# Side-chain substitutions in a nanobody against an archaeal MoaD/ThiS protein

The starting design was a nanobody (VHH) whose three complementarity-determining regions (CDRs) all rested on a MoaD/ThiS family protein from a Nitrososphaeria archaeon. All structures and binding effects described here were predicted, not measured.

Target sequence: MQVLIGLLSRQDFLYGVAIIRGGLGGAYPLITVKTRYYAYLREVTGLREEEIALEEGSTVADLVEKLVKRYGEPLRRYILTEDMELRPNIAVAVNGVKVSEEPLRKTLREGDTVVILPPISGGT

Starting nanobody: EVQLLESGGGLVQPGGSLRLSCAASGRTSNIINMAWFRQAPGKERELVSEIDFGGNTYYADSVKGRFTISRDNSKNTLYLQMNSLKPEDTAVYYCNAEQLSGERLVDYWGQGTLVTVSS

Predicted starting complex, target first:
């Protein structure tokens, strides 16, 4: 095992983020998901919904990363912490059902509809 | 278990105005969005306007500047003020509500109210 320095110096191994991105480039099939926006997210995007292309096997986290790239800090700040974790008051629903555990790790499939919801408390 | 009842439709001349109402009753908590859709004869139902629980609105391009959606939370009633009406606005107008019921998003629809714009 030439483990030592050679294997440990692989860029992909040293940075888990780089390993997660190992599918970039196009041998992977794409899926299409629909994202629906409510509240402030409608203001940020100017849309009620849109279709987003993702690589097969993508998660909600991968979807959110694309949205952050497209819409920038206003979207990122609203739904994620600076550590890129979902804010505790944000819910995610997939195909009309809330994801109760680790919403960002939920794997998406072709034709899924994803909704990102702020708290619904309160009447204005 | 949400009931929606539209009213306010009728016959009006081009350039006229109408105000549609949609009264919501039943278990109306956690409605996250309400909307007006319309369907003209021979056409698919299309979104006209919607307003979410944050008060954010959306309008189809064909009605921007002419239609105004609003909601009176004290009466659980959705409104659509339609000004400068055109023959192309002729359709049955439907109220829609989306509700987060437990962990599920559920849609409810009204029966529709007819708007006819004709000289």
């Amino acid at each position: 095992m030439q483990v030592l320095i050679g294997l440990l110096s692989r860029q992909d191994f040293l940075y888990g983020v780089a390993i997660i991105r190992g599918g970039l480039g196009g041998a992977y099939p794409l899926i299409t998901v629909k994202t629906r926006y409510y509240a402030y997210l409608r203001e940020v995007t100017g849309l009620r919904e849109e279709e987003i292309a993702l690589e097969e096997g993508s998660t909600v986290a991968d979807l959110v990363e694309k949205l952050v790239k497209r819409y920038g800090e206003p979207l990122r700040r609203y739904i994620l912490t600076e550590d890129m974790e979902l804010r505790p008051n944000i819910a995610v629903a997939v195909n009309g059902v809330k994801v109760s555990e680790e919403p960002l790790r939920k794997t998406l499939r072709e034709g899924d509809t994803v909704v990102i919801l702020p708290p619904i408390s309160g009447g204005t | 278990e949400v009931q929606l009842l539209e009213s306010g439709g009728g016959l009006v001349q081009p350039g006229g105005s109408l105000r549609l109402s949609c009264a919501a009753s039943g278990r109306t908590s956690n409605i996250i969005n309400m909307a007006w859709f319309r369907q003209a004869p021979g056409k698919e139902r299309e979104l006209v306007s919607e307003i979410d629980f944050g008060g954010n609105t959306y309008y189809a391009d064909s009605v921007k500047g002419r239609f105004t959606i609003s909601r009176d939370n004290s009466k659980n009633t959705l409104y659509l003020q339609m000004n400068s009406l055109k023959p192309e606005d002729t359709a049955v107008y439907y109220c829609n509500a989306e509700q987060l019921s437990g962990e599920r998003l559920v849609d409810y629809w009204g029966q529709g109210t007819l708007v006819t714009v004709s000289s």

With each chain numbered sequentially, I32 and N33 of CDR1 lay against target Y38. In CDR2, E50 and D52 paired with target R42, while F53 covered target P118 and I120. In CDR3, E98 engaged target R36 and Y38, and the backbone hydrogen-bonded to the target loop carrying G96 and K98. This design was the first reference, the term used for the best design at each stage.

## D52E, E103Q, R104I and L105N

Swapping in D52E, E103Q, R104I and L105N was predicted to leave a far weaker binder. In the reference, D52 formed a salt bridge with target R42, E103 and L105 bonded to the backbone of target K98 and G96, and R104 was peripheral. The mutant could not be placed reliably, so the cause remained unresolved.

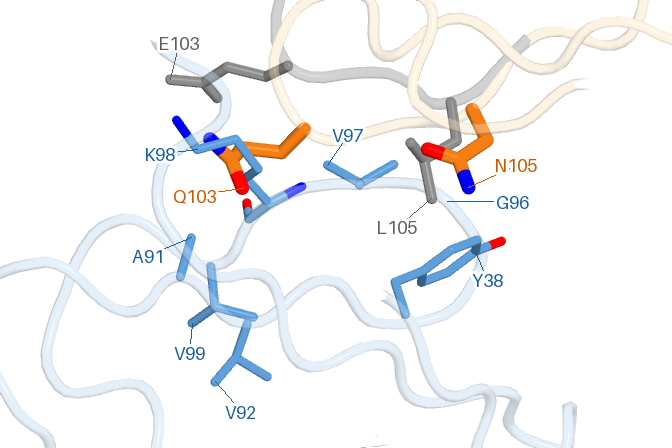
L105N and E103Q overlaid on the reference pose, with old side chains gray, new ones orange and target residues, including G96 and K98, blue. Throughout, dashed lines are the polar contacts of just the one model drawn; the text goes by what most predictions agree on, which may be fewer bonds.

## Y58A, E98R, L100Q and G102N

Taken together, Y58A, E98R, L100Q and G102N appeared to disfavor predicted binding strongly. No dependable arrangement emerged. Y58 had rested on target R48 and L100 on target K98 and I120, whereas G102 made little contact. Reversing the charge of E98 opposite target R36 was one plausible contributor.

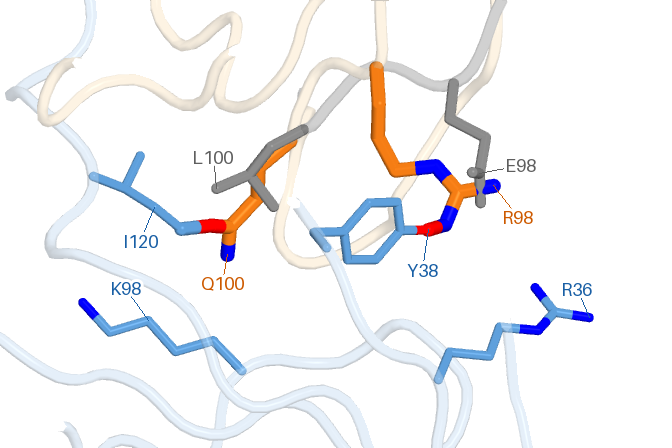
E98R and L100Q beside target R36, Y38, K98 and I120.

## I32N

With I32N introduced, the computed affinity fell sharply. Isoleucine had lain against target Y38 and I120, and the mutant had no well-defined binding mode. A polar amide was probably a poor partner for these largely nonpolar surfaces.

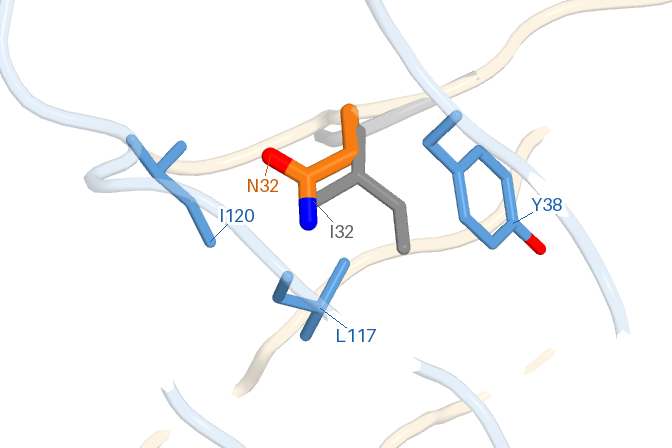
I32N overlaid on the reference pose, near target Y38, L117 and I120.

## D52Q

D52Q seemed to hurt modelled binding severely. Aspartate had combined a salt bridge to target R42 with a hydrogen bond to the backbone of target A39. Glutamine is both neutral and longer, and either property might have mattered, since the mutant's placement was uncertain.

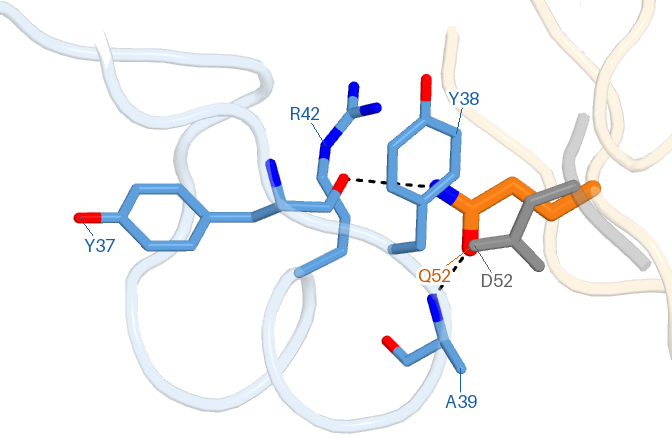
D52Q beside target Y38, A39 and R42.

## E50D

With E50D adopted, the target was expected to be held more tightly, and this mutant became the reference. Glutamate had bridged target R42 and R48. Aspartate kept the bridge to R42 and gave up R48 for a hydrogen bond to the target A39 backbone, while binder F53 left target I120. The shorter acid may have fitted this basic patch more comfortably.

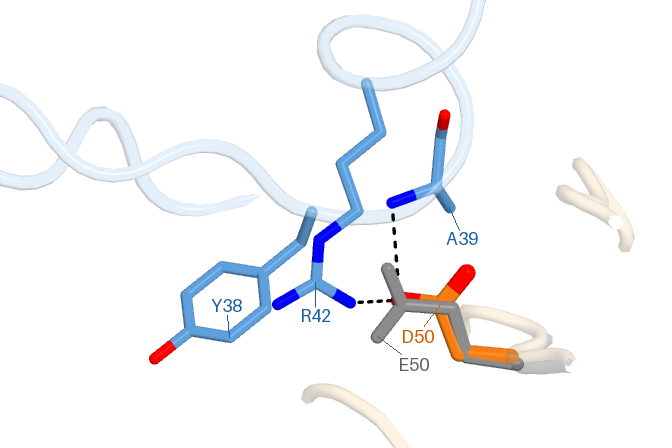
E50D near target Y38, A39 and R42, with the earlier binder overlaid on the new pose.

## D50T

Swapping in D50T gave a far weaker predicted binder. Threonine could not reproduce the salt bridge to target R42, and no credible complex was obtained. Because both acids had supported a defined interface, negative charge was the likely requirement.

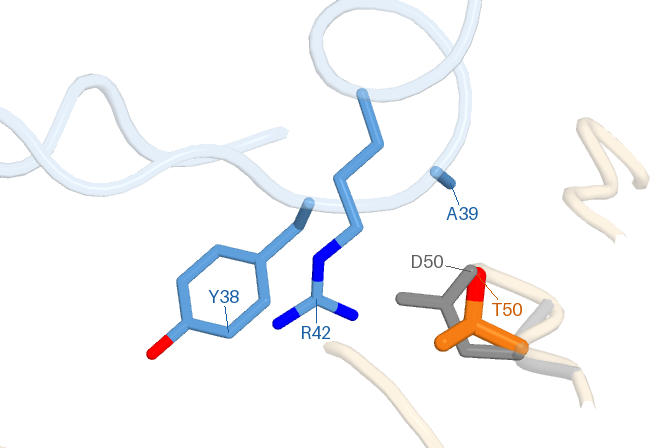
D50T overlaid on the reference pose, near target Y38, A39 and R42.

## N33L

Taken on its own, N33L appeared to favor predicted binding, and it joined E50D in the reference. Leucine lay against target Y38 as asparagine had, presumably offering the ring a better nonpolar partner. The nanobody also shifted: D50 left target A39 and gained a salt bridge to target R48, D52 regained its bonds to target A39 and R42, and L47 moved off target R42.

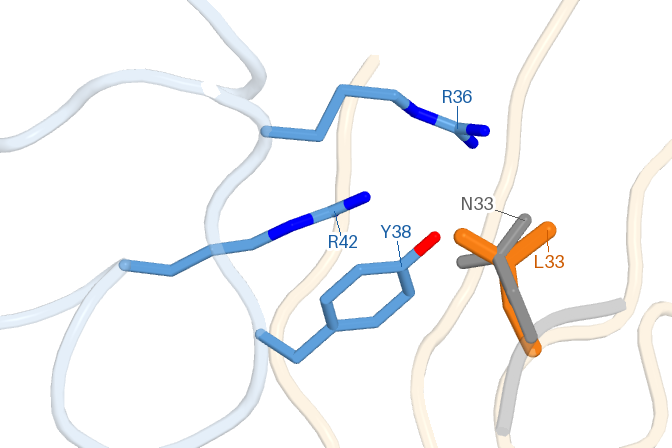
N33L near target R36, Y38 and R42, with the earlier binder overlaid on the new pose.

## S29D, N30P, L33Q and L105F

With S29D, N30P, L33Q and L105F introduced, the predicted affinity fell. D29 made no lasting contact, but P30 settled on target I120, Q33 hydrogen-bonded to target R42, and F105 extended to target A93 and L117. These added contacts did not explain the decline, although returning a polar amide to binder position 33 may have contributed.

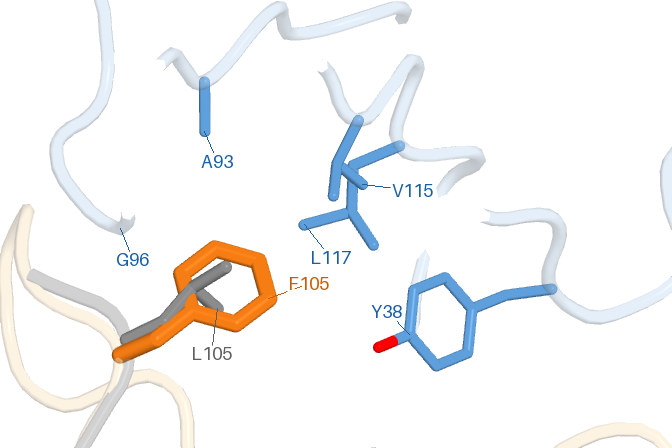
L105F among target Y38, A93, G96, V115 and L117.

## S29L, I32V, Y58E and L100I

The combination of S29L, I32V, Y58E and L100I seemed to hurt computed binding greatly. Binder position 29 stayed marginal, and V32 and E58 kept their predecessors' partners. I100 retained target L117 but lost target K98 and I120. Poorer nonpolar packing was a possible cause, though no substitution was isolated.

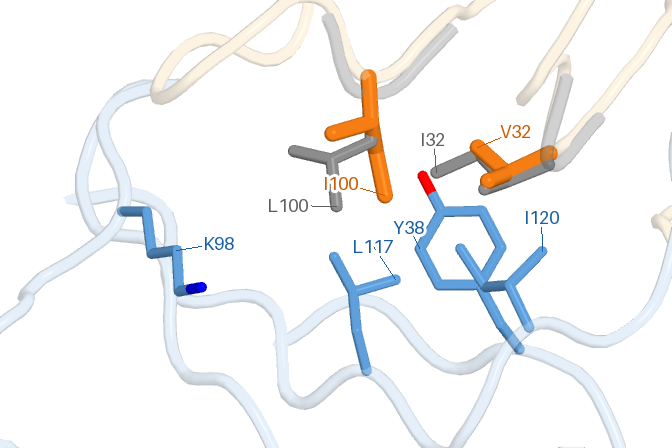
I32V and L100I beside target Y38, K98, L117 and I120.

## D52N

Had D52N been adopted, the target was expected to be held far more weakly. Asparagine rested on target Y38, without aspartate's bonds to target A39 and R42. The nanobody moved, costing N56 its hydrogen bond to target A39 and L100 its contact with target I120. As asparagine nearly matches aspartate in size, the result pointed to a need for the carboxylate.

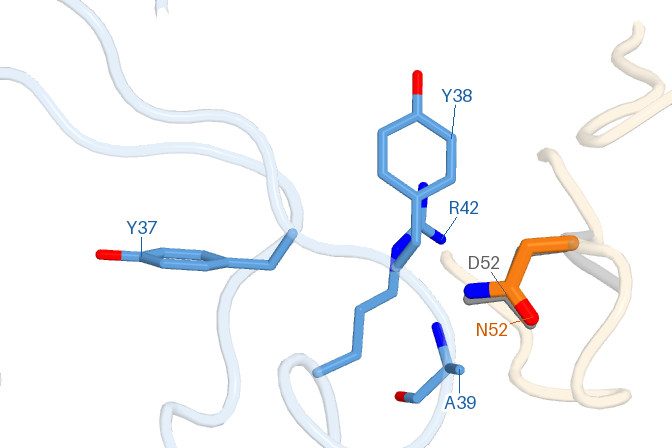
D52N beside target Y38, A39 and R42.

## N30F, L33Y, D52E and E98Y

Swapping in N30F, L33Y, D52E and E98Y was predicted to weaken the binder drastically. All four side chains grew, and the acid facing target R36 disappeared. Crowding around target Y38 was conceivable, but the modelled complex was too uncertain to show it.

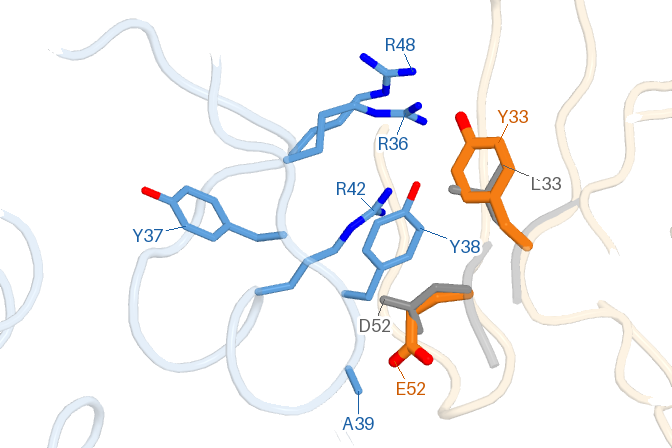
D52E and L33Y overlaid on the reference pose, near target R36, Y38, A39 and R42.

## E103V

Taken alone, E103V appeared neutral for predicted binding, and the reference was retained. Like glutamate, valine lay against target K98 and shared a backbone hydrogen bond with it. The interaction apparently depended more on the main chain than on charge.

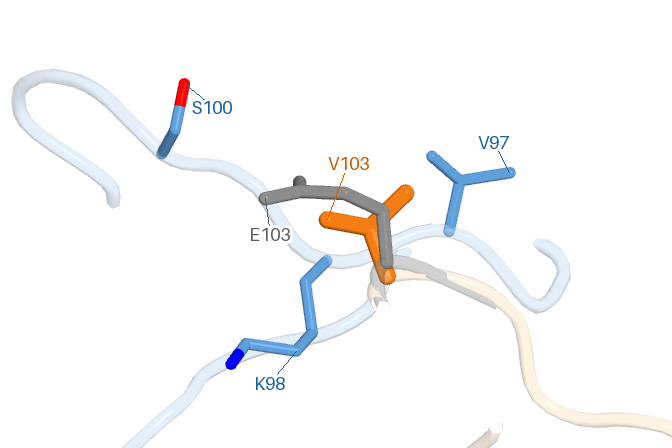
E103V beside target V97, K98 and S100.

## S29M, N56F, E103V and L105I

With S29M, N56F, E103V and L105I introduced, the computed affinity rose, and all four were carried into the reference. N56 had bonded to the target A39 backbone and touched target R42. F56 spread across target A39, Y40, R42 and E43, its own backbone bonding to R42. V103 and I105 preserved the earlier contacts, and M29 had no stable partner. Broader coverage by the aromatic ring was a plausible explanation, but N56F was not examined alone.

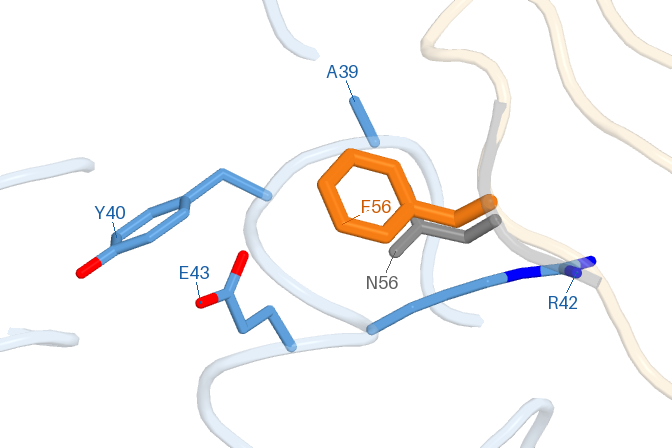
N56F beside target A39, Y40, R42 and E43.

## E98D

E98D seemed to hurt predicted binding badly. Glutamate had formed a salt bridge with target R36 and a hydrogen bond with target Y38, whereas aspartate only grazed Y38. With the charge unchanged, insufficient reach was the probable cause.

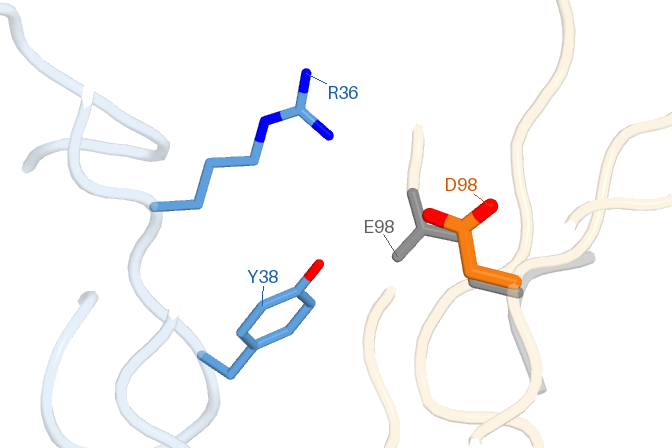
E98D beside target R36 and Y38.

## F53W, G54V, E98F and G102Q

Adopting F53W, G54V, E98F and G102Q was expected to loosen the hold on the target greatly. W53 kept target I120 and reached G122, but lost target Y38, A39, L117 and P118. F98 lay on target Y38 without glutamate's polar bonds, and neither V54 nor Q102 made persistent contact. Binder I32, D50 and D52 also lost interactions, so the disruption was widespread and could not be assigned to one substitution.

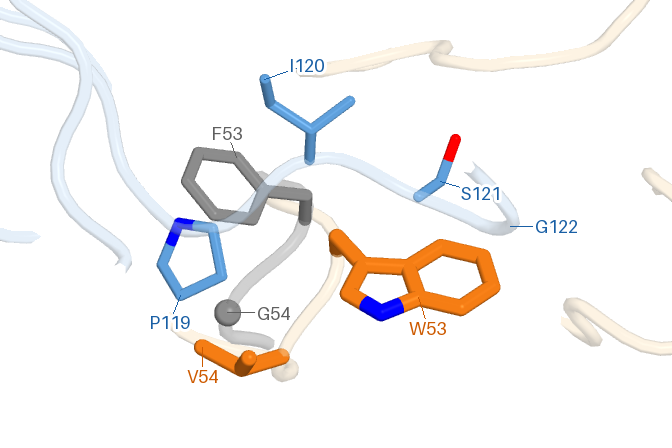
F53W and G54V near target P119, I120, S121 and G122, with the earlier binder overlaid on the new pose.

## E98L

Swapping in E98L left a far weaker modelled binder. Leucine touched target Y38 but could neither hydrogen-bond to it nor pair with target R36. The nanobody shifted, and new contacts by L47 and D50 apparently failed to offset the separation of I32 from target Y38 and the lost bonds from D50 and D52 to target R48 and A39, respectively.

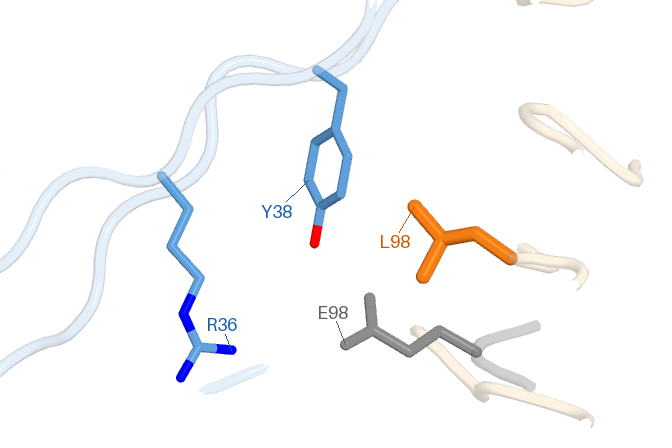
E98L beside target R36 and Y38.

## The resulting design and the preferences of the target

The best design carried S29M, N33L, E50D, N56F, E103V and L105I. It was predicted to bind far better than the starting nanobody, through a confidently modelled interface.

Final nanobody: EVQLLESGGGLVQPGGSLRLSCAASGRTMNIILMAWFRQAPGKERELVSDIDFGGFTYYADSVKGRFTISRDNSKNTLYLQMNSLKPEDTAVYYCNAEQLSGVRIVDYWGQGTLVTVSS

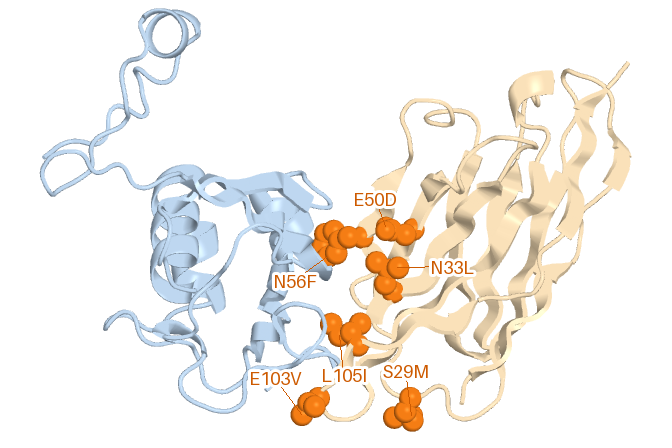
The final complex, with the target pale blue, the nanobody pale orange and the substituted side chains as orange spheres.

The predictions favored acids of particular lengths opposite the target's arginines: aspartate at binder position 50 for target R42 and R48, aspartate at 52 for target R42 and the A39 backbone, and glutamate at 98 for target R36 and Y38. Around these they favored nonpolar packing, with binder I32 and L33 on target Y38, and F53 and L100 on target I120. Support for F53, L100 and an aromatic residue at binder position 56 came only from combined substitutions. Binder positions 103 and 105 bonded through the backbone and accommodated valine and isoleucine.

The predictions disfavored neutralizing binder positions 50, 52 or 98, shortening E98, and placing a polar amide at position 32. Additional contacts alone did not ensure tighter predicted binding.